A nanobody against a Rhizobium DUF1330 protein

The helical face of this DUF1330 domain-containing protein from Rhizobium posed a mixed chemical problem. Nonpolar side chains lay among acidic and basic ones, so a binder had to cover greasy surface while leaving nearby charges either paired or open to water. All structures and binding effects described here were computed, not measured.

Target sequence: MSAYFILEIHPDIKDQAIDDYLACISPDMTFHGGRVRSPGGKVQPVQGNREMNRLVIIEFRTVSIAREWYEEAKQANEGVARYRSLFACPAVIVAGMDG

Starting nanobody (VHH): QVQLQESGGGLVQPGGSLRLSCAASGFTYIELAMSWVRQAPGEGREWVSFINIEDGYIYYADSVKGRFTIARDNVKNTLYLLMDSLKSDDTAVYYCAKLVYLSTDDARTYWGQGTQVTVSS

In silico complex, binder last:
Amino acid sequence: MSAYFILEIHPDIKDQAIDDYLACISPDMTFHGGRVRSPGGKVQPVQGNREMNRLVIIEFRTVSIAREWYEEAKQANEGVARYRSLFACPAVIVAGMDG
Amino acid sequence: QVQLQESGGGLVQPGGSLRLSCAASGFTYIELAMSWVRQAPGEGREWVSFINIEDGYIYYADSVKGRFTIARDNVKNTLYLLMDSLKSDDTAVYYCAKLVYLSTDDARTYWGQGTQVTVSS
Repeated sequence: MSAYFILEIHPDIKDQAIDDYLACISPDMTFHGGRVRSPGGKVQPVQGNREMNRLVIIEFRTVSIAREWYEEAKQANEGVARYRSLFACPAVIVAGMDG
Repeated sequence: QVQLQESGGGLVQPGGSLRLSCAASGFTYIELAMSWVRQAPGEGREWVSFINIEDGYIYYADSVKGRFTIARDNVKNTLYLLMDSLKSDDTAVYYCAKLVYLSTDDARTYWGQGTQVTVSS
């Protein structure tokens, strides 16, 4: 079973801030079995008129683990000034095909 | 409900050693991982070390590698952190955390209340 945390990166956020965010959450993410599948790489638009932002994508075994990780990570880091903008970005958790 | 109780903290001189314990109680369906996390005043949380129970993977923060050892006693349901060569930078409240399934679709992380470690001359 799989689940994906997907974070839409606001255009004003610099690559270094994304890297710092990923480094900050990495031990907690790994404790919850998360694996980064996209670190906010370049977007190649293929259809539609909507401007598409870069995405951070993290895979987890289940929706419940992804949700538990997110709540812990938010509680631990949301007040830290360096990461506040990342925690304001839109994000979702979606179930994968096995889940 | 799972409850975690840390113990073994205290005041120690630089270069000293301590052993922290985290006794776990309560019923779970599947245990996934256990960890030590520390927080100094005015600082964010730092993941010190953890054990993934399923595959045995062990993580150590770079700041503690070679000085700290995590160990688990399955019979006593207790997690340990053996801390050697302590430095003033190790001063913090140390929390135990445990990731479990309560049921097939209900994952939870439980936290203890913390134990204070103070390294001071």

Residues are numbered sequentially along each chain, not by an antibody scheme, and all mutations were in the binder. In the starting model, binder Ala33, Ser35, Trp47, Phe50 and Leu99 surrounded target Phe31. CDR2 reached target Arg61, while CDR3 and framework residues lay along the target helix running from Ser64 to Ala76. A script made each candidate from the parent sequence, the best design up to that point.

The first candidate combined Ser35Asp in CDR1, Phe50Leu in CDR2 and Tyr101Phe in CDR3. Ser35 and Phe50 had both touched target Phe31, and Tyr101 had hydrogen-bonded to target Thr62. The result was a large predicted loss, with no reliable model of the complex. A carboxylate beside the target's phenyl ring may have been costly, as may the loss of the binder's own ring and hydroxyl.

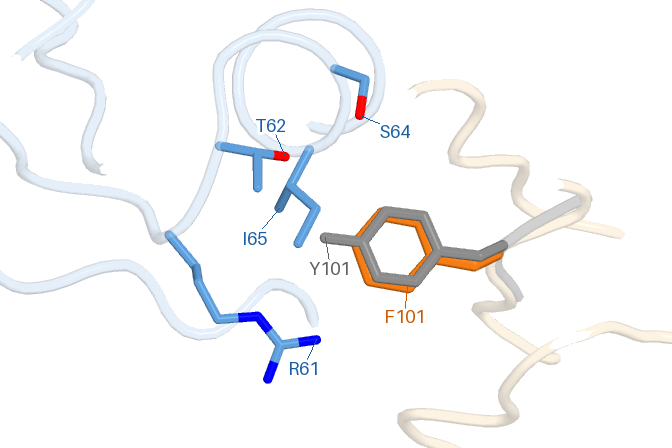
Tyr101Phe near target Arg61, Thr62 and Ile65, with the old side chain gray, the new one orange and target residues blue. Only one of the repeated predictions is pictured each time, with dashes for its possible hydrogen bonds; a bond that most other predictions lack is treated as absent in the text.

Tyr59Asn replaced a CDR2 ring that rested on target Pro27, while Asp106Glu lengthened a CDR3 acid that grazed target Ser64. This candidate underperformed in silico, and its placement was uncertain. Aromatic rings pack well against proline, so losing that contact was a plausible cause.

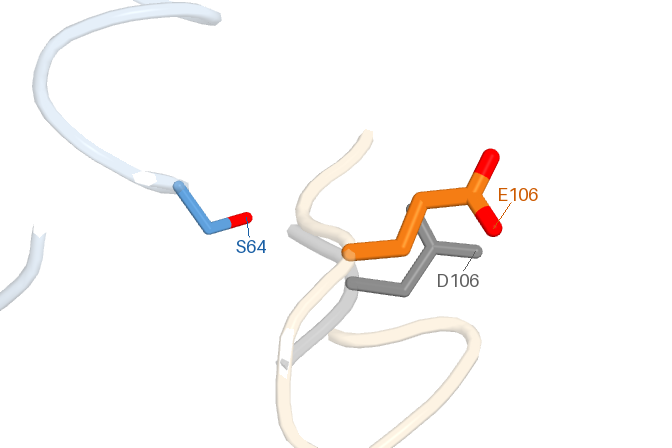
Asp106Glu beside target Ser64.

Met34Phe, Ser35Tyr and Asp105Tyr introduced aromatic rings into CDR1 and CDR3. Ser35 had sat against target Phe31, whereas Met34 and Asp105 had only brushed target Phe31 and Ser64, respectively. The set was predicted to diminish binding sharply. No dependable pose emerged, but tyrosine may have been too bulky and rigid for the serine's space.

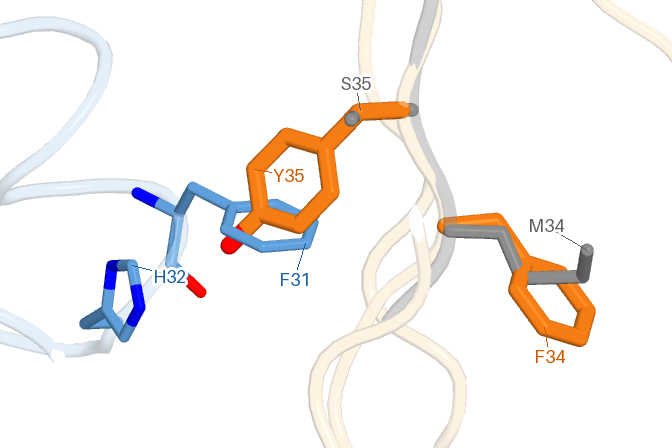
Ser35Tyr and Met34Phe laid onto the parent's pose, near target Phe31 and His32.

Ala33Met and Ser35Trp enlarged small CDR1 residues facing target Phe31, and Tyr101Met replaced the side chain contacting target Thr62 and Ile65. This was a far poorer predicted binder, without a well-defined binding mode. Crowding around the target's ring was one likely explanation.

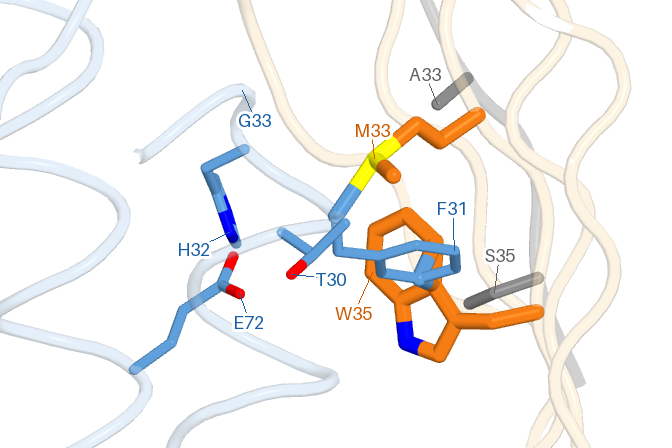
Ala33Met and Ser35Trp with target Thr30 to Gly33 and Glu72.

Another candidate carried Glu54Asp, Tyr59Asp and Ala107Ser. Glu54 in CDR2 had formed a salt bridge with target Arg61, Tyr59 had covered target Pro27, and Ala107 in CDR3 had lain against target Ser64 and Ile65. It underperformed badly in silico, leaving its contacts unresolved. The shorter acid may have reached the arginine less well, and an extra negative charge may have been unwelcome near target Asp28.

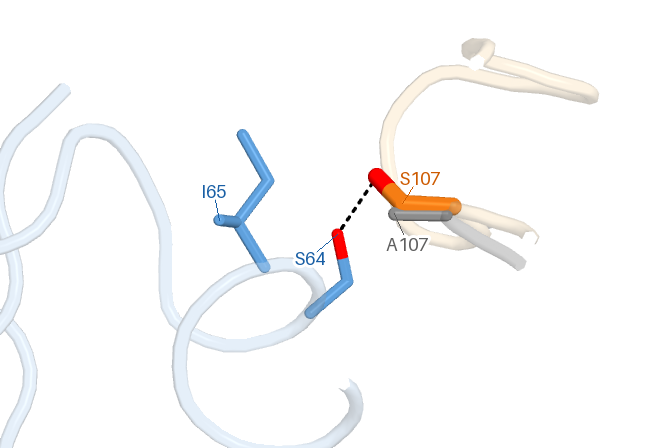
Ala107Ser beside target Ser64 and Ile65.

Ala33Tyr and Met34Phe altered adjacent CDR1 residues, the first in direct contact with target Phe31 and the second at its margin. A large predicted loss followed, and the nanobody could not be placed reliably. The new rings may have obstructed the target or distorted the loop.

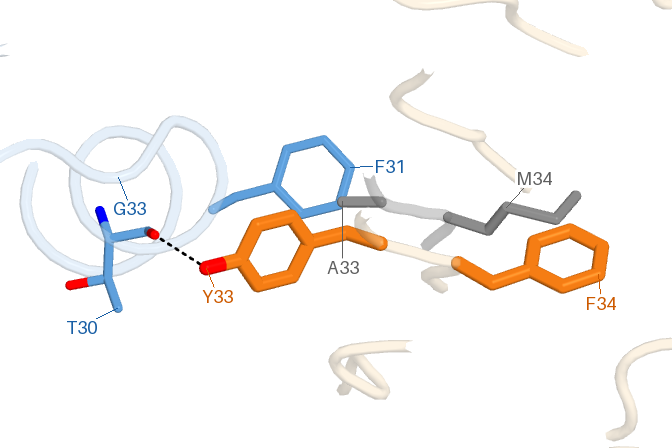
Ala33Tyr and Met34Phe near target Thr30, Phe31 and Gly33.

Ala33Val and Met34Gly changed the same pair beside target Phe31, together with Thr109Tyr in CDR3, where threonine had hydrogen-bonded to target Glu68. Predicted binding fell steeply. With no trustworthy pose the cause remained open, although glycine could have loosened the fold, since the methionine's position usually points into a nanobody's core.

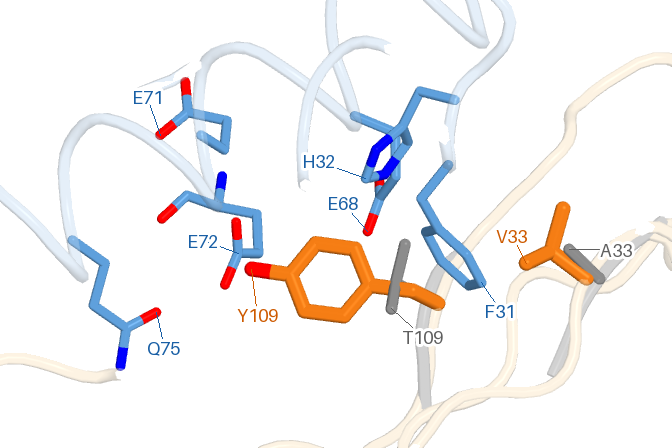
Thr109Tyr and Ala33Val overlaid on the parent's pose, with target Phe31, Glu68 and Glu72.

Met34Leu, Glu54Gln and Ala107Ser replaced residues that had, in turn, skimmed target Phe31, paired with target Arg61, and touched target Ser64 and Ile65. The candidate was a poorer predicted binder of uncertain geometry. Neutral glutamine cannot form a salt bridge, which may have contributed.

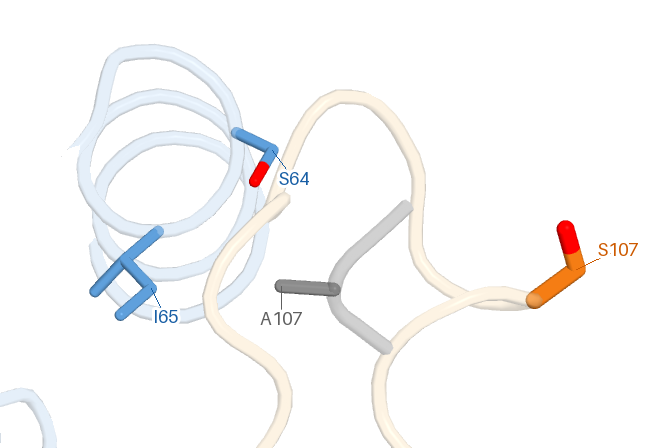
Ala107Ser superimposed on the parent's pose, beside target Ser64 and Ile65.

Met34Leu, at the fringe of target Phe31, was next paired with Leu99Gln in CDR3, where leucine had packed against target Phe31 and His32. The pair was predicted to diminish binding greatly and gave no convincing complex. A polar amide was probably a poor substitute for hydrocarbon against those rings.

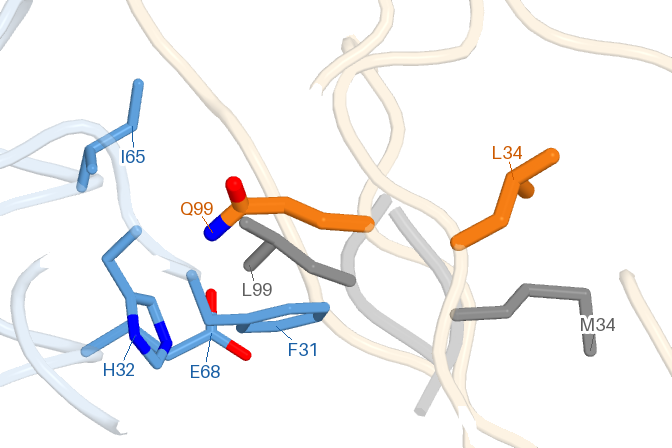
Leu99Gln and Met34Leu with target Phe31, His32, Ile65 and Glu68.

Asn52Arg and Glu54Trp both fell in CDR2. Asn52 had made no lasting target contact, and Glu54 had held the salt bridge to target Arg61. Together they were predicted to boost binding, and this candidate became the parent sequence. Arg52 hydrogen-bonded to the backbone of target Thr30, while Trp54 lay against target Gly33 and Arg61. Arginine has the reach that asparagine lacks, and glycine leaves room for a broad ring to approach the backbone, so either mutation could have helped.

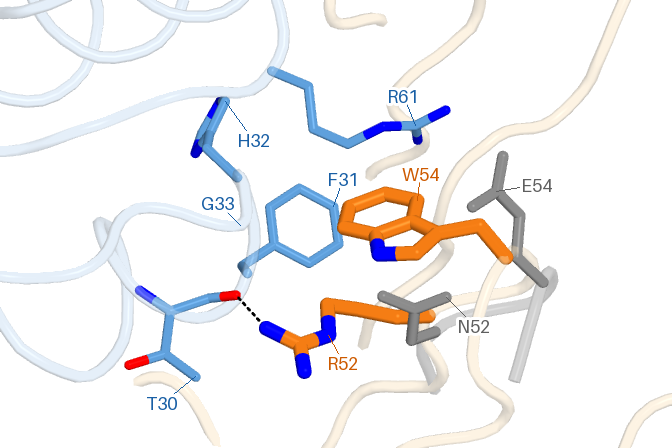
Glu54Trp and Asn52Arg with target Thr30, Gly33 and Arg61.

From this parent came Phe50His, Tyr59Phe and Arg108His. Phe50 had contacted target Thr30 and Phe31, Tyr59 had met target Pro27, and Arg108 in CDR3 had scarcely reached target Glu68. The outcome was a predicted loss. His50 kept the packing and added a hydrogen bond to target Thr30, and Phe59 stayed on the proline, but binder Thr109 slipped off target Glu72. The new bond may not have repaid the cost of burying a more polar ring.

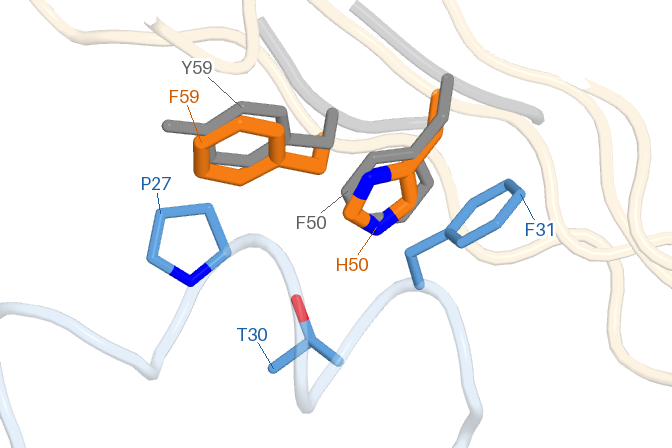
Phe50His and Tyr59Phe near target Pro27, Thr30 and Phe31.

Trp54Gly replaced the ring lying on target Gly33 and Arg61. It came with Ser103Asn and Asp105Thr, at CDR3 positions with little or no target contact. The candidate underperformed in silico. Gly54 made no stable contact and the other sites stayed peripheral, which pointed to the missing indole as the likely cause.

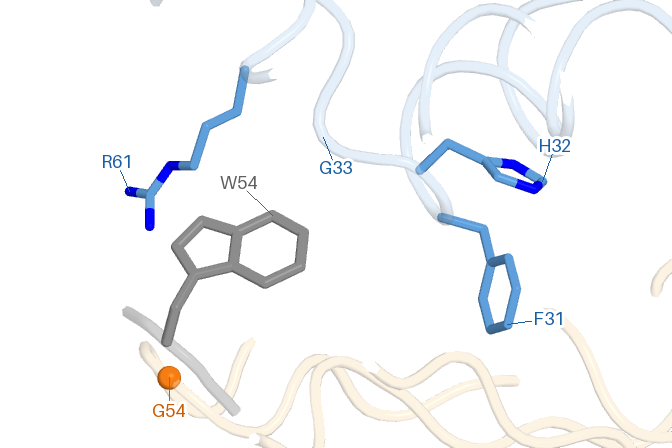
Trp54Gly beside target Gly33 and Arg61.

Met34Ser, Arg52Ile and Trp54Glu changed a marginal neighbor of target Phe31, the hydrogen-bond donor to target Thr30, and the ring on target Gly33 and Arg61. This made a poorer predicted binder. Ile52 settled against target Phe31 and Glu54 recovered its salt bridge, but these apparently did not compensate for the contacts given up.

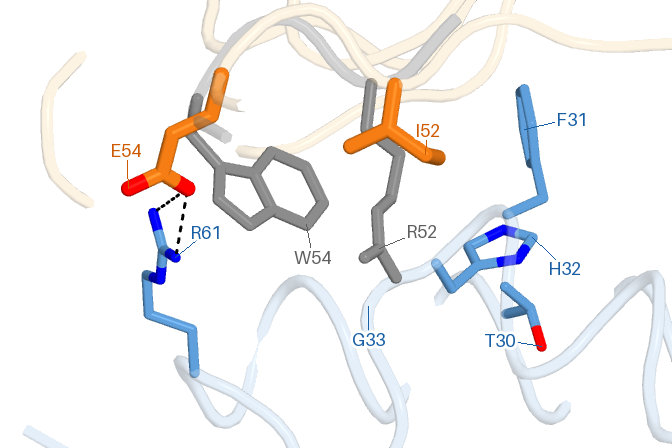
Trp54Glu and Arg52Ile with target Thr30, Phe31, Gly33 and Arg61.

Trp54Gln, Tyr101Gln and Ala107Tyr came next. Trp54 had covered target Gly33 and Arg61, Tyr101 had engaged target Thr62 and Ile65, and Ala107 had touched target Ser64 and Ile65. The combination brought a predicted loss. Tyr107 kept the alanine's packing and made a backbone hydrogen bond to target Ser64, but neither glutamine held a contact. One new ring probably could not make up for the two removed.

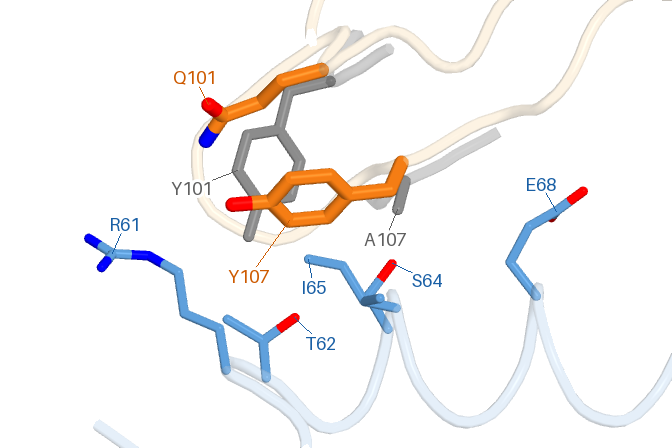
Ala107Tyr and Tyr101Gln near target Thr62, Ser64 and Ile65.

Met34Leu and Trp54Glu left binder Arg52 in place while replacing the residue that skimmed target Phe31 and the ring against target Gly33 and Arg61. They were predicted to diminish binding. Leu34 remained marginal and Glu54 again paired with the target arginine. This suggested that the tryptophan's packing was worth more than the salt bridge, though an effect of Leu34 on the fold could not be excluded.

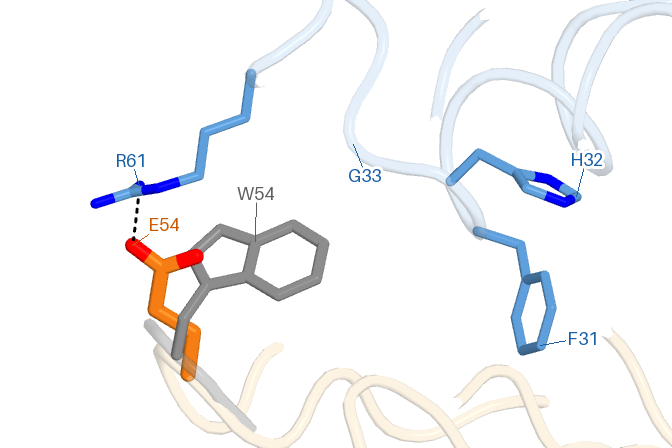
Trp54Glu beside target Gly33 and Arg61.

Met34Ile and Ser35Met lay in CDR1, where methionine had grazed target Phe31 and serine had rested against it. The candidate underperformed in silico. Both new residues kept those contacts, while binder Arg52 reached target Phe31 and binder Asp105 gained hydrogen bonds to target Thr62 and Ser64. The contacts did not explain the loss.

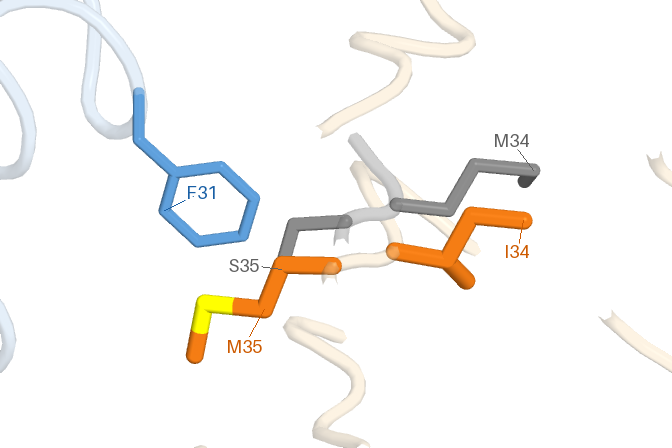
Ser35Met and Met34Ile beside target Phe31.

Ala33Trp enlarged the residue facing target Phe31, and Thr109Asn replaced one that hydrogen-bonded to target Glu68 and touched target Glu72. This was a far poorer predicted binder, with no settled pose. Every candidate that enlarged Ala33 had suffered a large predicted loss, suggesting little room there, although it was never mutated alone.

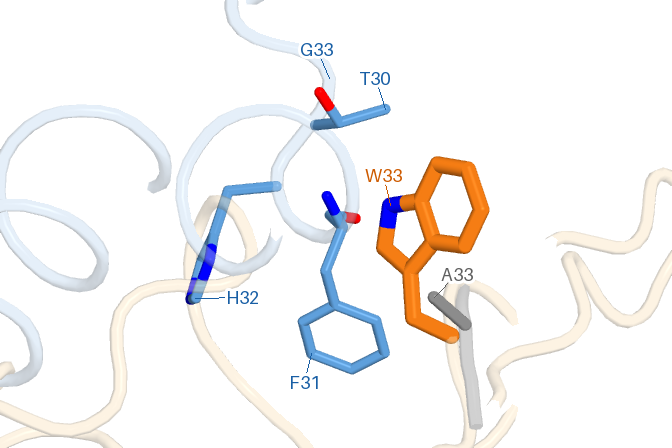
Ala33Trp placed on the parent's pose, with target Thr30 to Gly33.

Ser35Lys and Tyr101Leu changed the serine against target Phe31 and the tyrosine that met target Thr62 and Ile65. The pair outperformed the parent sequence in silico and was carried forward. Lys35 still touched target Phe31 and also formed a salt bridge with target Glu72, whereas Leu101 made no lasting contact and framework Trp111 lost its hydrogen bond to that glutamate. A slender, flexible chain may have slid past the target's ring to deliver its charge, but neither mutation was tested alone.

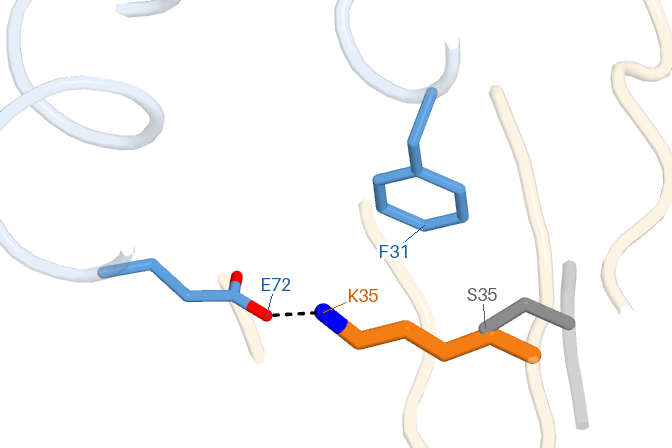
Ser35Lys with target Phe31 and Glu72.

Lys35Ser reverted the residue contacting target Phe31 and Glu72, alongside Ala97Thr and Thr109Asn in CDR3. Ala97 had made no persistent contact, and Thr109 had hydrogen-bonded to target Glu68. The result was a predicted gain and a new parent sequence. Ser35 stayed against target Phe31 without the salt bridge, and Thr97 only brushed that ring. Asn109 kept the backbone hydrogen bond to target Glu68, packed against target Phe31 and Glu72, and hydrogen-bonded to the latter, as did binder Trp111 once more. These neutral partners may have served the glutamate in place of lysine. The result also suggested that tryptophan had been the trouble when Thr109Asn accompanied Ala33Trp.

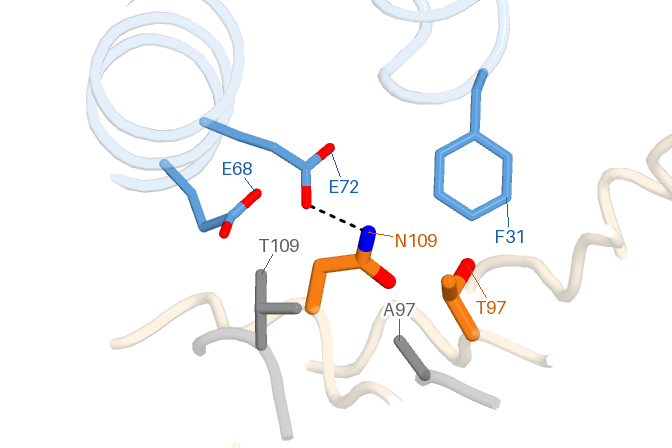
Thr109Asn and Ala97Thr near target Phe31, Glu68 and Glu72.

This last candidate was the best overall, a far better predicted binder than the start, with a confidently modelled interface. It carried Asn52Arg, Glu54Trp, Ala97Thr, Tyr101Leu and Thr109Asn.

Final nanobody: QVQLQESGGGLVQPGGSLRLSCAASGFTYIELAMSWVRQAPGEGREWVSFIRIWDGYIYYADSVKGRFTIARDNVKNTLYLLMDSLKSDDTAVYYCTKLVLLSTDDARNYWGQGTQVTVSS

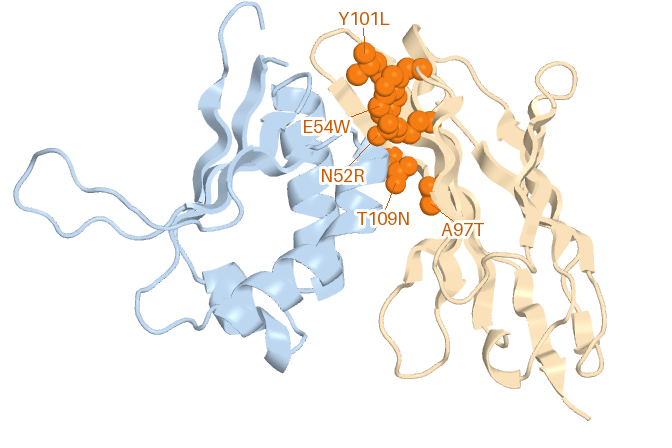
The final complex, with the target pale blue, the binder pale orange and side chains that differ from the start as orange spheres.

Because mutations always came in groups, preferences at single positions remained inferences. The predictions favored a close fit around target Phe31, with a small alanine at binder position 33, nonpolar Phe50 and Leu99, and at position 35 either serine or a lysine able to reach target Glu72. In CDR2 they favored a long hydrogen-bond donor at 52 for the backbone of target Thr30, a broad ring at 54 over target Gly33 and Arg61, and tyrosine at 59 on target Pro27. Along the target helix, the preferred design set binder Ala107 against Ser64 and Ile65, and met Glu68 and Glu72 with hydrogen bonds from binder Asn109 and Trp111. The predictions argued against larger residues at binder position 33, rings or an acid at 35, polar replacements at 50, 59 and 99, and changes to Met34, which appeared only in poorer candidates.